# Binder swaps against a response regulatory domain-containing protein

The target is a response regulatory domain-containing protein from Bacteria candidate phyla, possibly just one domain of it.

Target sequence: MHNPPLILVADDDIGFQEILATKLKRSGFLVAEAHNGKEAVEKAVNLTPDLILCDINMPGETGTEVVLDLMKGNETKGIKVLLITSMDNPWPAIKEKNENFAKEIGATDFINKSTDLDSVIEKVKEVIK

Starting minibinder: SRDEFRRFFELAEEFAREVGGDDAVEARVRESREAFEQSDDEESQFRIMIALLRFILEWARRQ

A model of the two together, with the target as the first chain:
Amino acid sequence: MHNPPLILVADDDIGFQEILATKLKRSGFLVAEAHNGKEAVEKAVNLTPDLILCDINMPGETGTEVVLDLMKGNETKGIKVLLITSMDNPWPAIKEKNENFAKEIGATDFINKSTDLDSVIEKVKEVIK
Amino acid sequence: SRDEFRRFFELAEEFAREVGGDDAVEARVRESREAFEQSDDEESQFRIMIALLRFILEWARRQ
């Protein structure tokens, strides 16, 4: 593990990424940035971050596809992953917003972008421990 | 879209072949692909994808 821990933030939303990176740095983490899925995979291989915060809704290679790529590699499959979405339901066609769906998402390594960023930071601290 | 989900499941099948030698991974990916092909709505397709992804993440942690 890096000291301090290195967090890779993969998101094509530059504004969100800058805000999140700033908060992570202020919390004592090293931060690297990727702006698309291909860059995320390349940097994960090259930098071996302790945690990847990866947006699901990136153009081209999605965050879920990035996870598949990383879990293939012996050197990258140990990297911890948090997937980020801008809504409780990451697909617009899914209209169910209920306790069962939220529970299903919450039982995986997923975070809702629209929540308080301090909550995102606390989740990162919890996972990185 | 259904095309985006199909791409994910095709990549998952490639993943299973590349990590090879684990019958549980191959079986789960095959079951998930079959469930996806039989589904006709995006909510079901998304739930199938997420369930498979959780399995893969848990599997990877145990390696």

All structures and binding changes described here are computed predictions, not laboratory measurements.

## Step 1: p.Leu53Phe + p.Ile56Asn

The short version for p.Leu53Phe + p.Ile56Asn: likely much worse binding than the parent, meaning the best design so far. On binder helix 3, Leu53 rests against target Thr64 and Val67, and binder Ile56 against target Met71. The variant cannot be placed reliably. A rigid ring may crowd the first site, or a polar amide may suit methionine poorly. The starting design remains the parent.

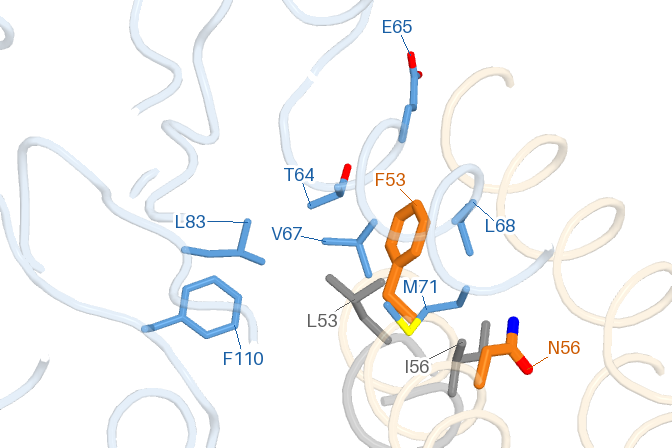
The p.Leu53Phe + p.Ile56Asn variant on the parent's pose, with old side chains gray, new ones orange, and target residues including Thr64, Val67 and Met71 blue. Here and below, any dashes link polar atoms that lie close in one sampled model; some don't hold up in repeat predictions, and the text doesn't count them.

## Step 2: p.Phe46Leu + p.Gln63Tyr

This variant's affinity is estimated to be lower than the parent's. Binder Phe46, on helix 3, sits among target Trp91, Ile94, Phe101 and Ile105, while the binder's terminal Gln63 meets target Lys77. Leucine may fill that hydrophobic cluster less well, but the variant's pose is uncertain and either swap could be responsible. Neither is kept.

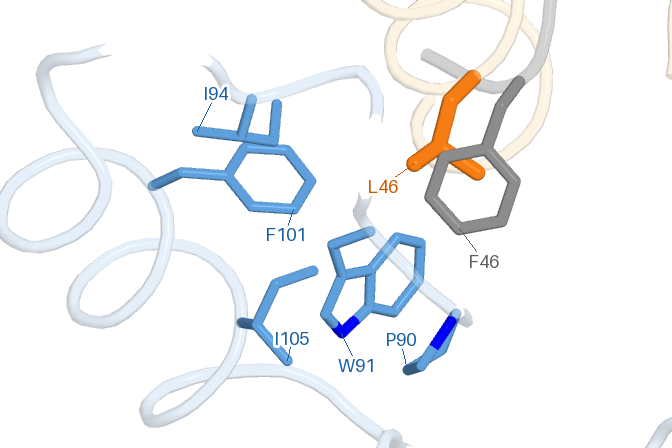
The p.Phe46Leu swap beside target Trp91, Ile94, Phe101 and Ile105.

## Step 3: p.Ala12Lys + p.Phe46Leu

The change seems to hurt predicted binding badly. Binder Ala12, on helix 1, only grazes target Leu68. A long, charged lysine might fit poorly there, adding to any cost of losing the binder's Phe46 ring, though no dependable pose is available to check this. The parent stays.

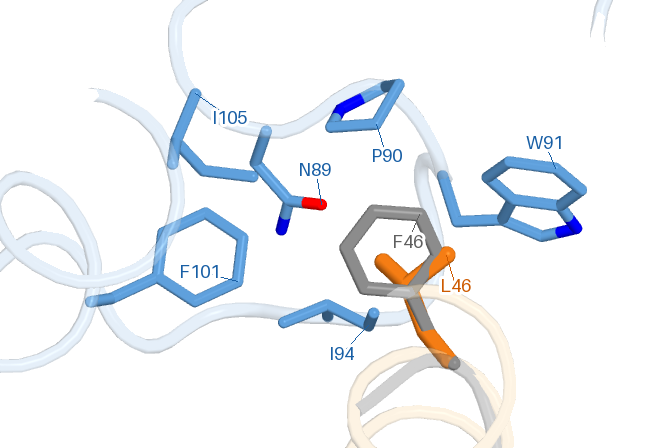
The p.Phe46Leu swap on the parent's pose, with target Trp91, Ile94, Phe101 and Ile105.

## Step 4: p.Arg47Gly

The short version for p.Arg47Gly: likely no change in binding. Binder Arg47, on helix 3, forms salt bridges with target Glu96 and Glu104 and leans on Phe101. Glycine retains only a faint touch on that ring, and binder Phe46 loses target Ile105. The bridges therefore appear dispensable, as ion pairs competing with water often are. The swap is not adopted.

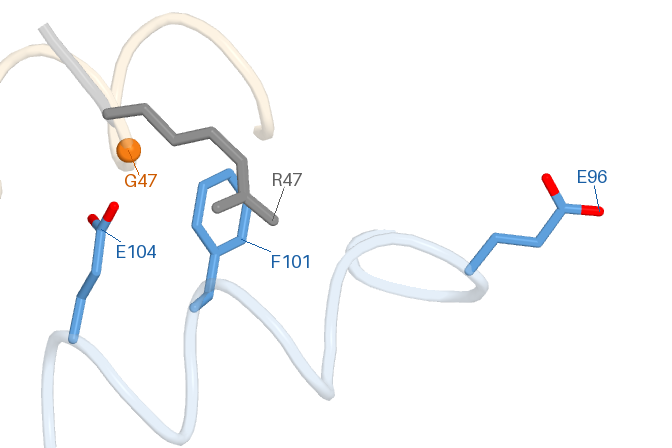
The p.Arg47Gly swap with target Glu96, Phe101 and Glu104.

## Step 5: p.Arg47Tyr + p.Ile50Met

The variant's affinity is estimated to be higher than the parent's. Binder Tyr47 trades the salt bridges for packing against target Pro90, Trp91 and Ile105. One turn along helix 3, Met50 keeps isoleucine's contact with target Phe110 and also reaches target Ile56 and Leu83.

The binder shifts as well: its Phe46 leaves target Phe101 and Ile105 for Met87, its Phe5 leaves target Trp91, and its Phe15 gains target Leu68. An aromatic ring and a flexible nonpolar chain plausibly suit this hydrophobic surface, though their contributions are not separated here. Both swaps enter the new parent.

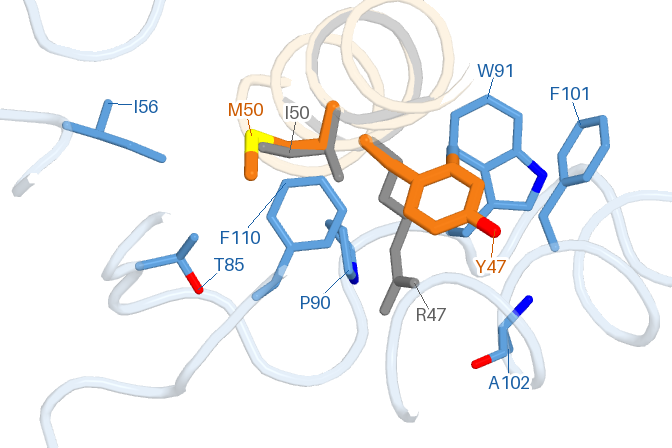
The p.Arg47Tyr + p.Ile50Met swaps, with the old binder laid onto the new pose, near target Ile56, Pro90, Trp91 and Phe110.

## Step 6: p.Val19Tyr + p.Arg54Ser

The pair seems to do nothing to predicted binding. On binder helix 1, Tyr19 reaches target Lys72, where valine had no stable contact, but binder Phe15 and Glu18 stop packing on that lysine. On helix 3, Ser54 exchanges arginine's salt bridge to target Asp109 and packing on Phe110 for hydrogen bonds to Asp109 and the backbone of Glu104 and Gly106. Gains and losses may cancel, and the parent stays.

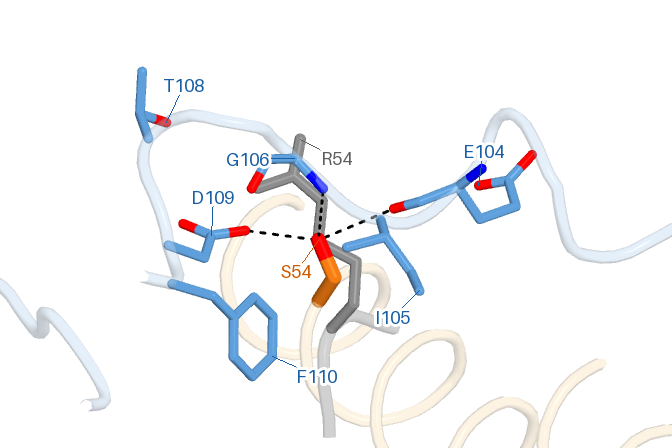
The p.Arg54Ser swap with target Glu104, Gly106, Asp109 and Phe110.

## Step 7: p.Arg28Phe

In short, p.Arg28Phe likely worsens binding. Arg28, on binder helix 2, just brushes target Phe101, and phenylalanine finds no lasting partner. Elsewhere, binder Met50 loses target Ile56 while binder Phe46 gains target Trp91. These mixed changes do not clearly explain the result. The swap is dropped.

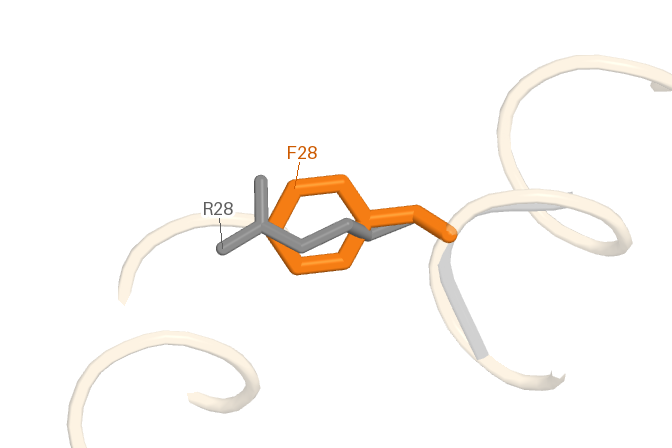
The p.Arg28Phe swap, with the old binder laid onto the new pose and no target residue near enough to draw.

## Step 8: p.Phe46Leu + p.Arg54Tyr

Estimated affinity for this variant falls below the parent's. Binder Leu46 keeps target Met87 but exchanges target Ile56 for Pro90. Binder Tyr54 lies against target Phe101, Ile105 and Asp109, giving up the salt bridge and Phe110. Binder Met50 also loses target Ile56, so looser packing around that residue may contribute. Neither swap is kept.

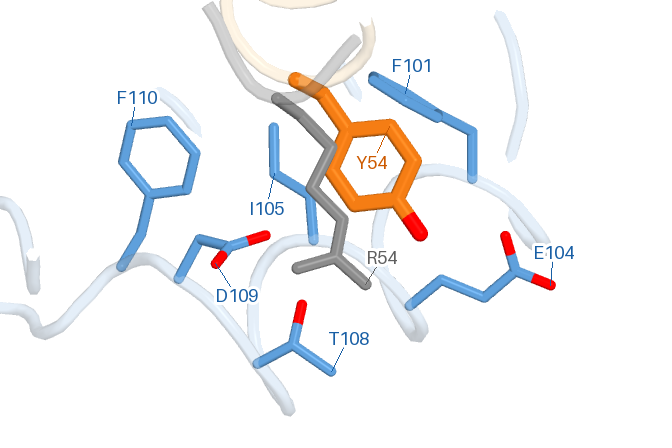
The p.Arg54Tyr swap with target Phe101, Ile105, Asp109 and Phe110.

## Step 9: p.Arg28Phe + p.Glu58Asn

This combination seems to hurt modelled binding severely. Binder Phe28 now does pack against target Phe101 and Glu104. On binder helix 3, Asn58 skims target Glu104 and Asp109, where glutamate had no consistent partner. The contacts leave the loss unexplained, a reminder that touching more of the target need not help. The parent is retained.

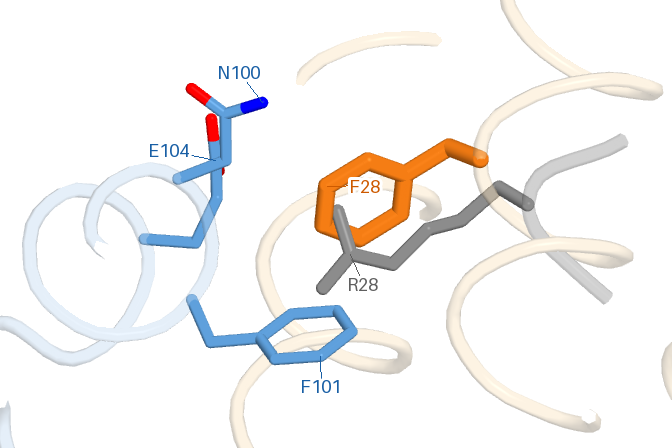
The p.Arg28Phe swap with target Asn100, Phe101 and Glu104.

## Step 10: p.Val19Tyr

The short version for p.Val19Tyr alone: likely worse binding. The tyrosine again lies on target Lys72, while binder Glu18 loses its packing and salt bridge there and binder Phe15 loses target Leu68. The bulky ring appears to displace more useful contacts, which suggests that p.Arg54Ser offsets a cost in step 6. The swap is discarded.

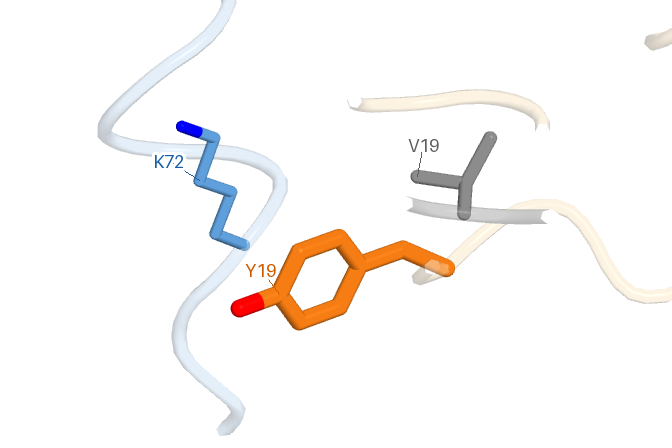
The p.Val19Tyr swap beside target Lys72.

## Step 11: p.Glu43Lys + p.Leu53Ile

The variant's affinity is estimated to be far higher than the parent's. On binder helix 3, Ile53 keeps leucine's contacts with target Thr64 and Val67 and adds Leu68. Binder Val19 also gains target Lys72. Binder Lys43 has no steady partner here, whereas Glu43 touched target Met87, although later models restore that contact.

Isoleucine branches closer to the backbone and may fit the target helix more snugly, while lysine may suit the target's overall acidity. Neither can take sole credit, and both pass into the new parent.

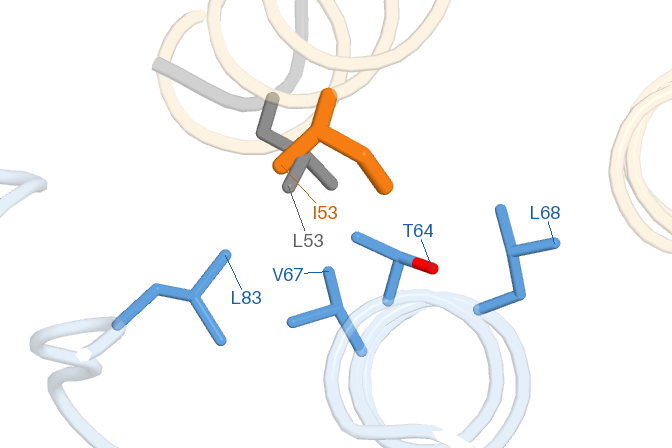
The p.Leu53Ile swap with target Thr64, Val67, Leu68 and Leu83.

## Step 12: p.Arg54Leu + p.Ala60Ile

These swaps seem to hurt predicted binding greatly. On the parent's helix 3, Arg54 lies against target Phe110 and Ala60 against target Met71. The variant has no trustworthy pose. Since serine at binder position 54 is tolerated in step 6, crowding by Ile60 is a reasonable guess, but leucine could also be at fault. Both are dropped.

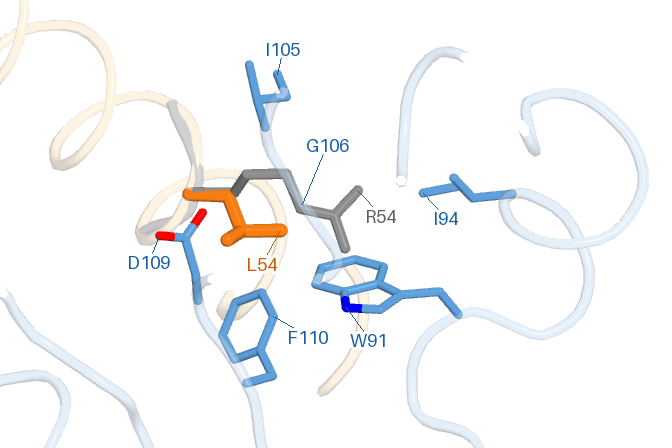
The p.Arg54Leu swap on the parent's pose, near target Ile105, Asp109 and Phe110.

## Step 13: p.Leu11Arg

The short version for p.Leu11Arg: likely better binding. Leu11, on binder helix 1, offers only nonpolar packing to target Glu65. Arginine preserves that packing and adds salt bridges to target Glu61, Glu65 and Asp69. Its long stem and positive tip appear well matched to this acidic patch. The variant becomes the parent.

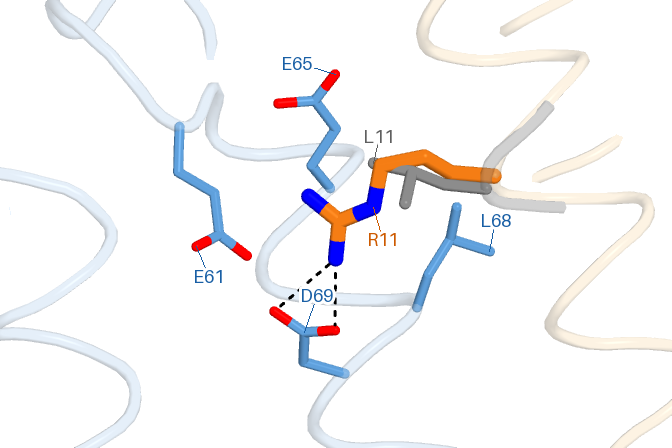
The p.Leu11Arg swap with target Glu61, Glu65, Leu68 and Asp69.

## Step 14: p.Met50Thr

The p.Met50Thr variant's affinity is estimated to be close to the parent's. Binder Met50 touches target Ile56, Trp91 and Phe110, while the shorter threonine reaches only Phe110. Binder Ile53 meanwhile leaves target Phe110 and regains Leu68, a contact that varies between models. Methionine's reach thus seems unnecessary in this parent, although Met50 stays.

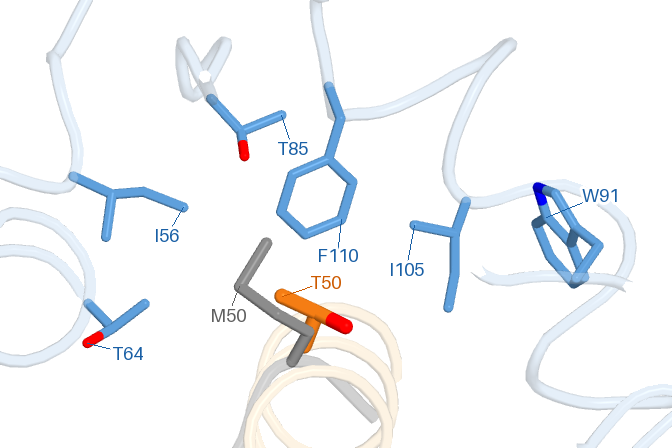
The p.Met50Thr swap with target Ile56, Trp91 and Phe110.

## Step 15: p.Phe15Leu

The p.Phe15Leu change seems to hurt predicted binding. On binder helix 1, Phe15 spans target Leu68, Met71 and Lys72, but leucine misses Lys72. That lysine also loses its salt bridge to binder Glu18 and its packing with binder Val19. The broad ring may hold this whole patch together, and the parent keeps it.

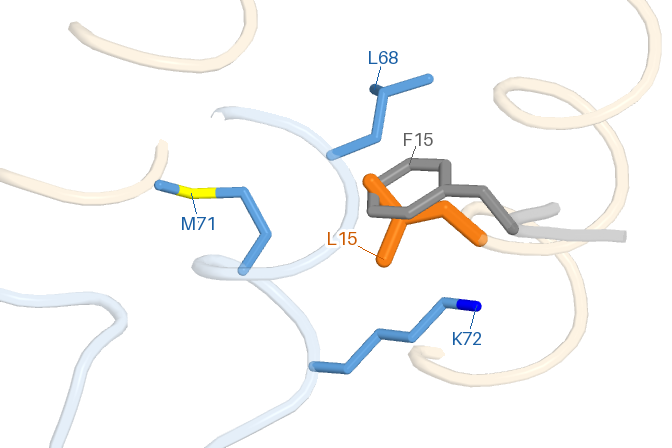
The p.Phe15Leu swap with target Leu68, Met71 and Lys72.

## Step 16: p.Glu58Arg

In short, p.Glu58Arg likely leaves binding unchanged. Binder Glu58 has no regular partner, whereas arginine forms a salt bridge with target Asp109. Binder Arg54 and Arg61 already pair with that aspartate in the parent, so another positive charge may be redundant. The swap is not carried forward.

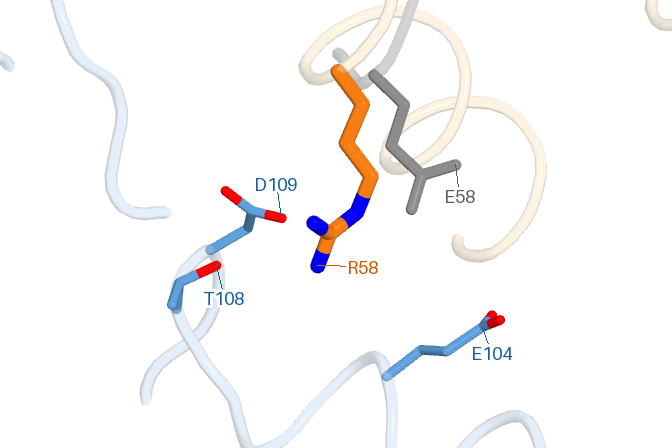
The p.Glu58Arg swap with target Glu104, Thr108 and Asp109.

## Step 17: p.Arg11Asp + p.Phe46Met

This variant's estimated affinity is far below the parent's. Aspartate puts a negative charge where binder Arg11 engages target Glu61, Glu65 and Asp69, and methionine removes the ring resting on target Ile56 and Met87. Repulsion is a plausible cause, but with paired swaps and no reliable pose it remains an inference. The parent stays.

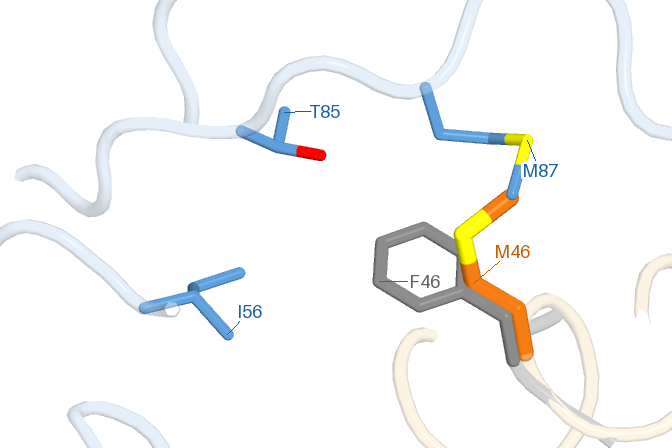
The p.Phe46Met swap on the parent's pose, with target Ile56, Thr85 and Met87.

## Step 18: p.Phe46Tyr

The p.Phe46Tyr change seems to do nothing to computed binding. Tyrosine keeps the packing on target Met87 and adds a hydrogen bond to target Thr85, but loses target Ile56. The new bond may only repay the lost packing and the cost of taking a hydroxyl out of water. Binder Phe46 is retained.

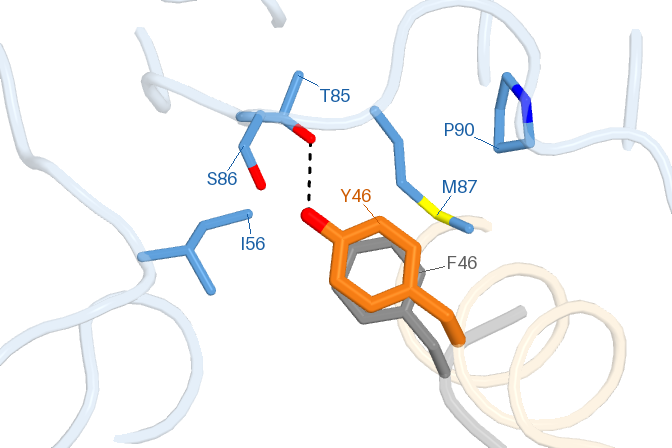
The p.Phe46Tyr swap with target Ile56, Thr85 and Met87.

## The resulting design and what the target wants

The best design comes from step 13 and is predicted to bind far better than the start, with a confidently modelled interface. It carries p.Leu11Arg + p.Glu43Lys + p.Arg47Tyr + p.Ile50Met + p.Leu53Ile.

Final sequence: SRDEFRRFFERAEEFAREVGGDDAVEARVRESREAFEQSDDEKSQFYIMMALIRFILEWARRQ

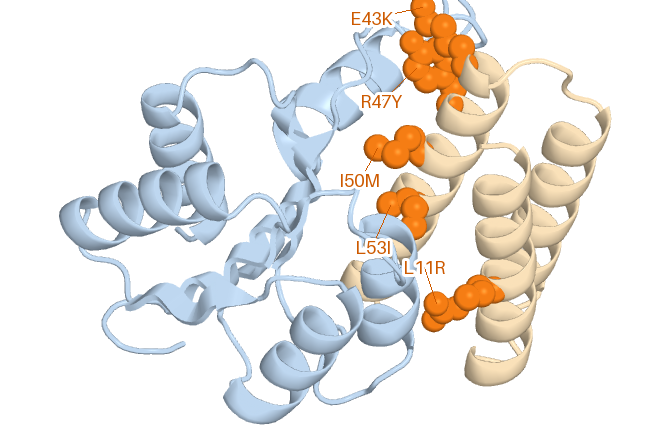
The final complex, with the target pale blue, the binder pale orange, and side chains that differ from the start as orange spheres.

On binder helix 1, the predictions favor arginine at position 11, facing target Glu61, Glu65 and Asp69. They also favor phenylalanine at 15 across target Leu68, Met71 and Lys72, and a compact residue at 19 that leaves room for binder Glu18's salt bridge.

On helix 3, they favor a largely hydrophobic face. An aromatic ring at binder position 46, phenylalanine or tyrosine, meets target Met87. Binder Tyr47 lies by target Pro90 and Trp91, and binder Ile53 against target Thr64 and Val67, although these are favored only as parts of pairs, with Met50 and Lys43 respectively. Position 50 also accepts threonine. Binder Ile56, Leu57 and Ala60 surround target Met71.

The predictions argue against bulky rings at binder positions 19 and 28 and against leucine at 15. With less certainty, because the swaps come in pairs, they discourage an acid at 11, losing the ring at 46, and extra bulk at 53 or 60. Added positive charge is favored at the acidic patch around target Glu65, but appears to bring nothing at the already paired target Asp109.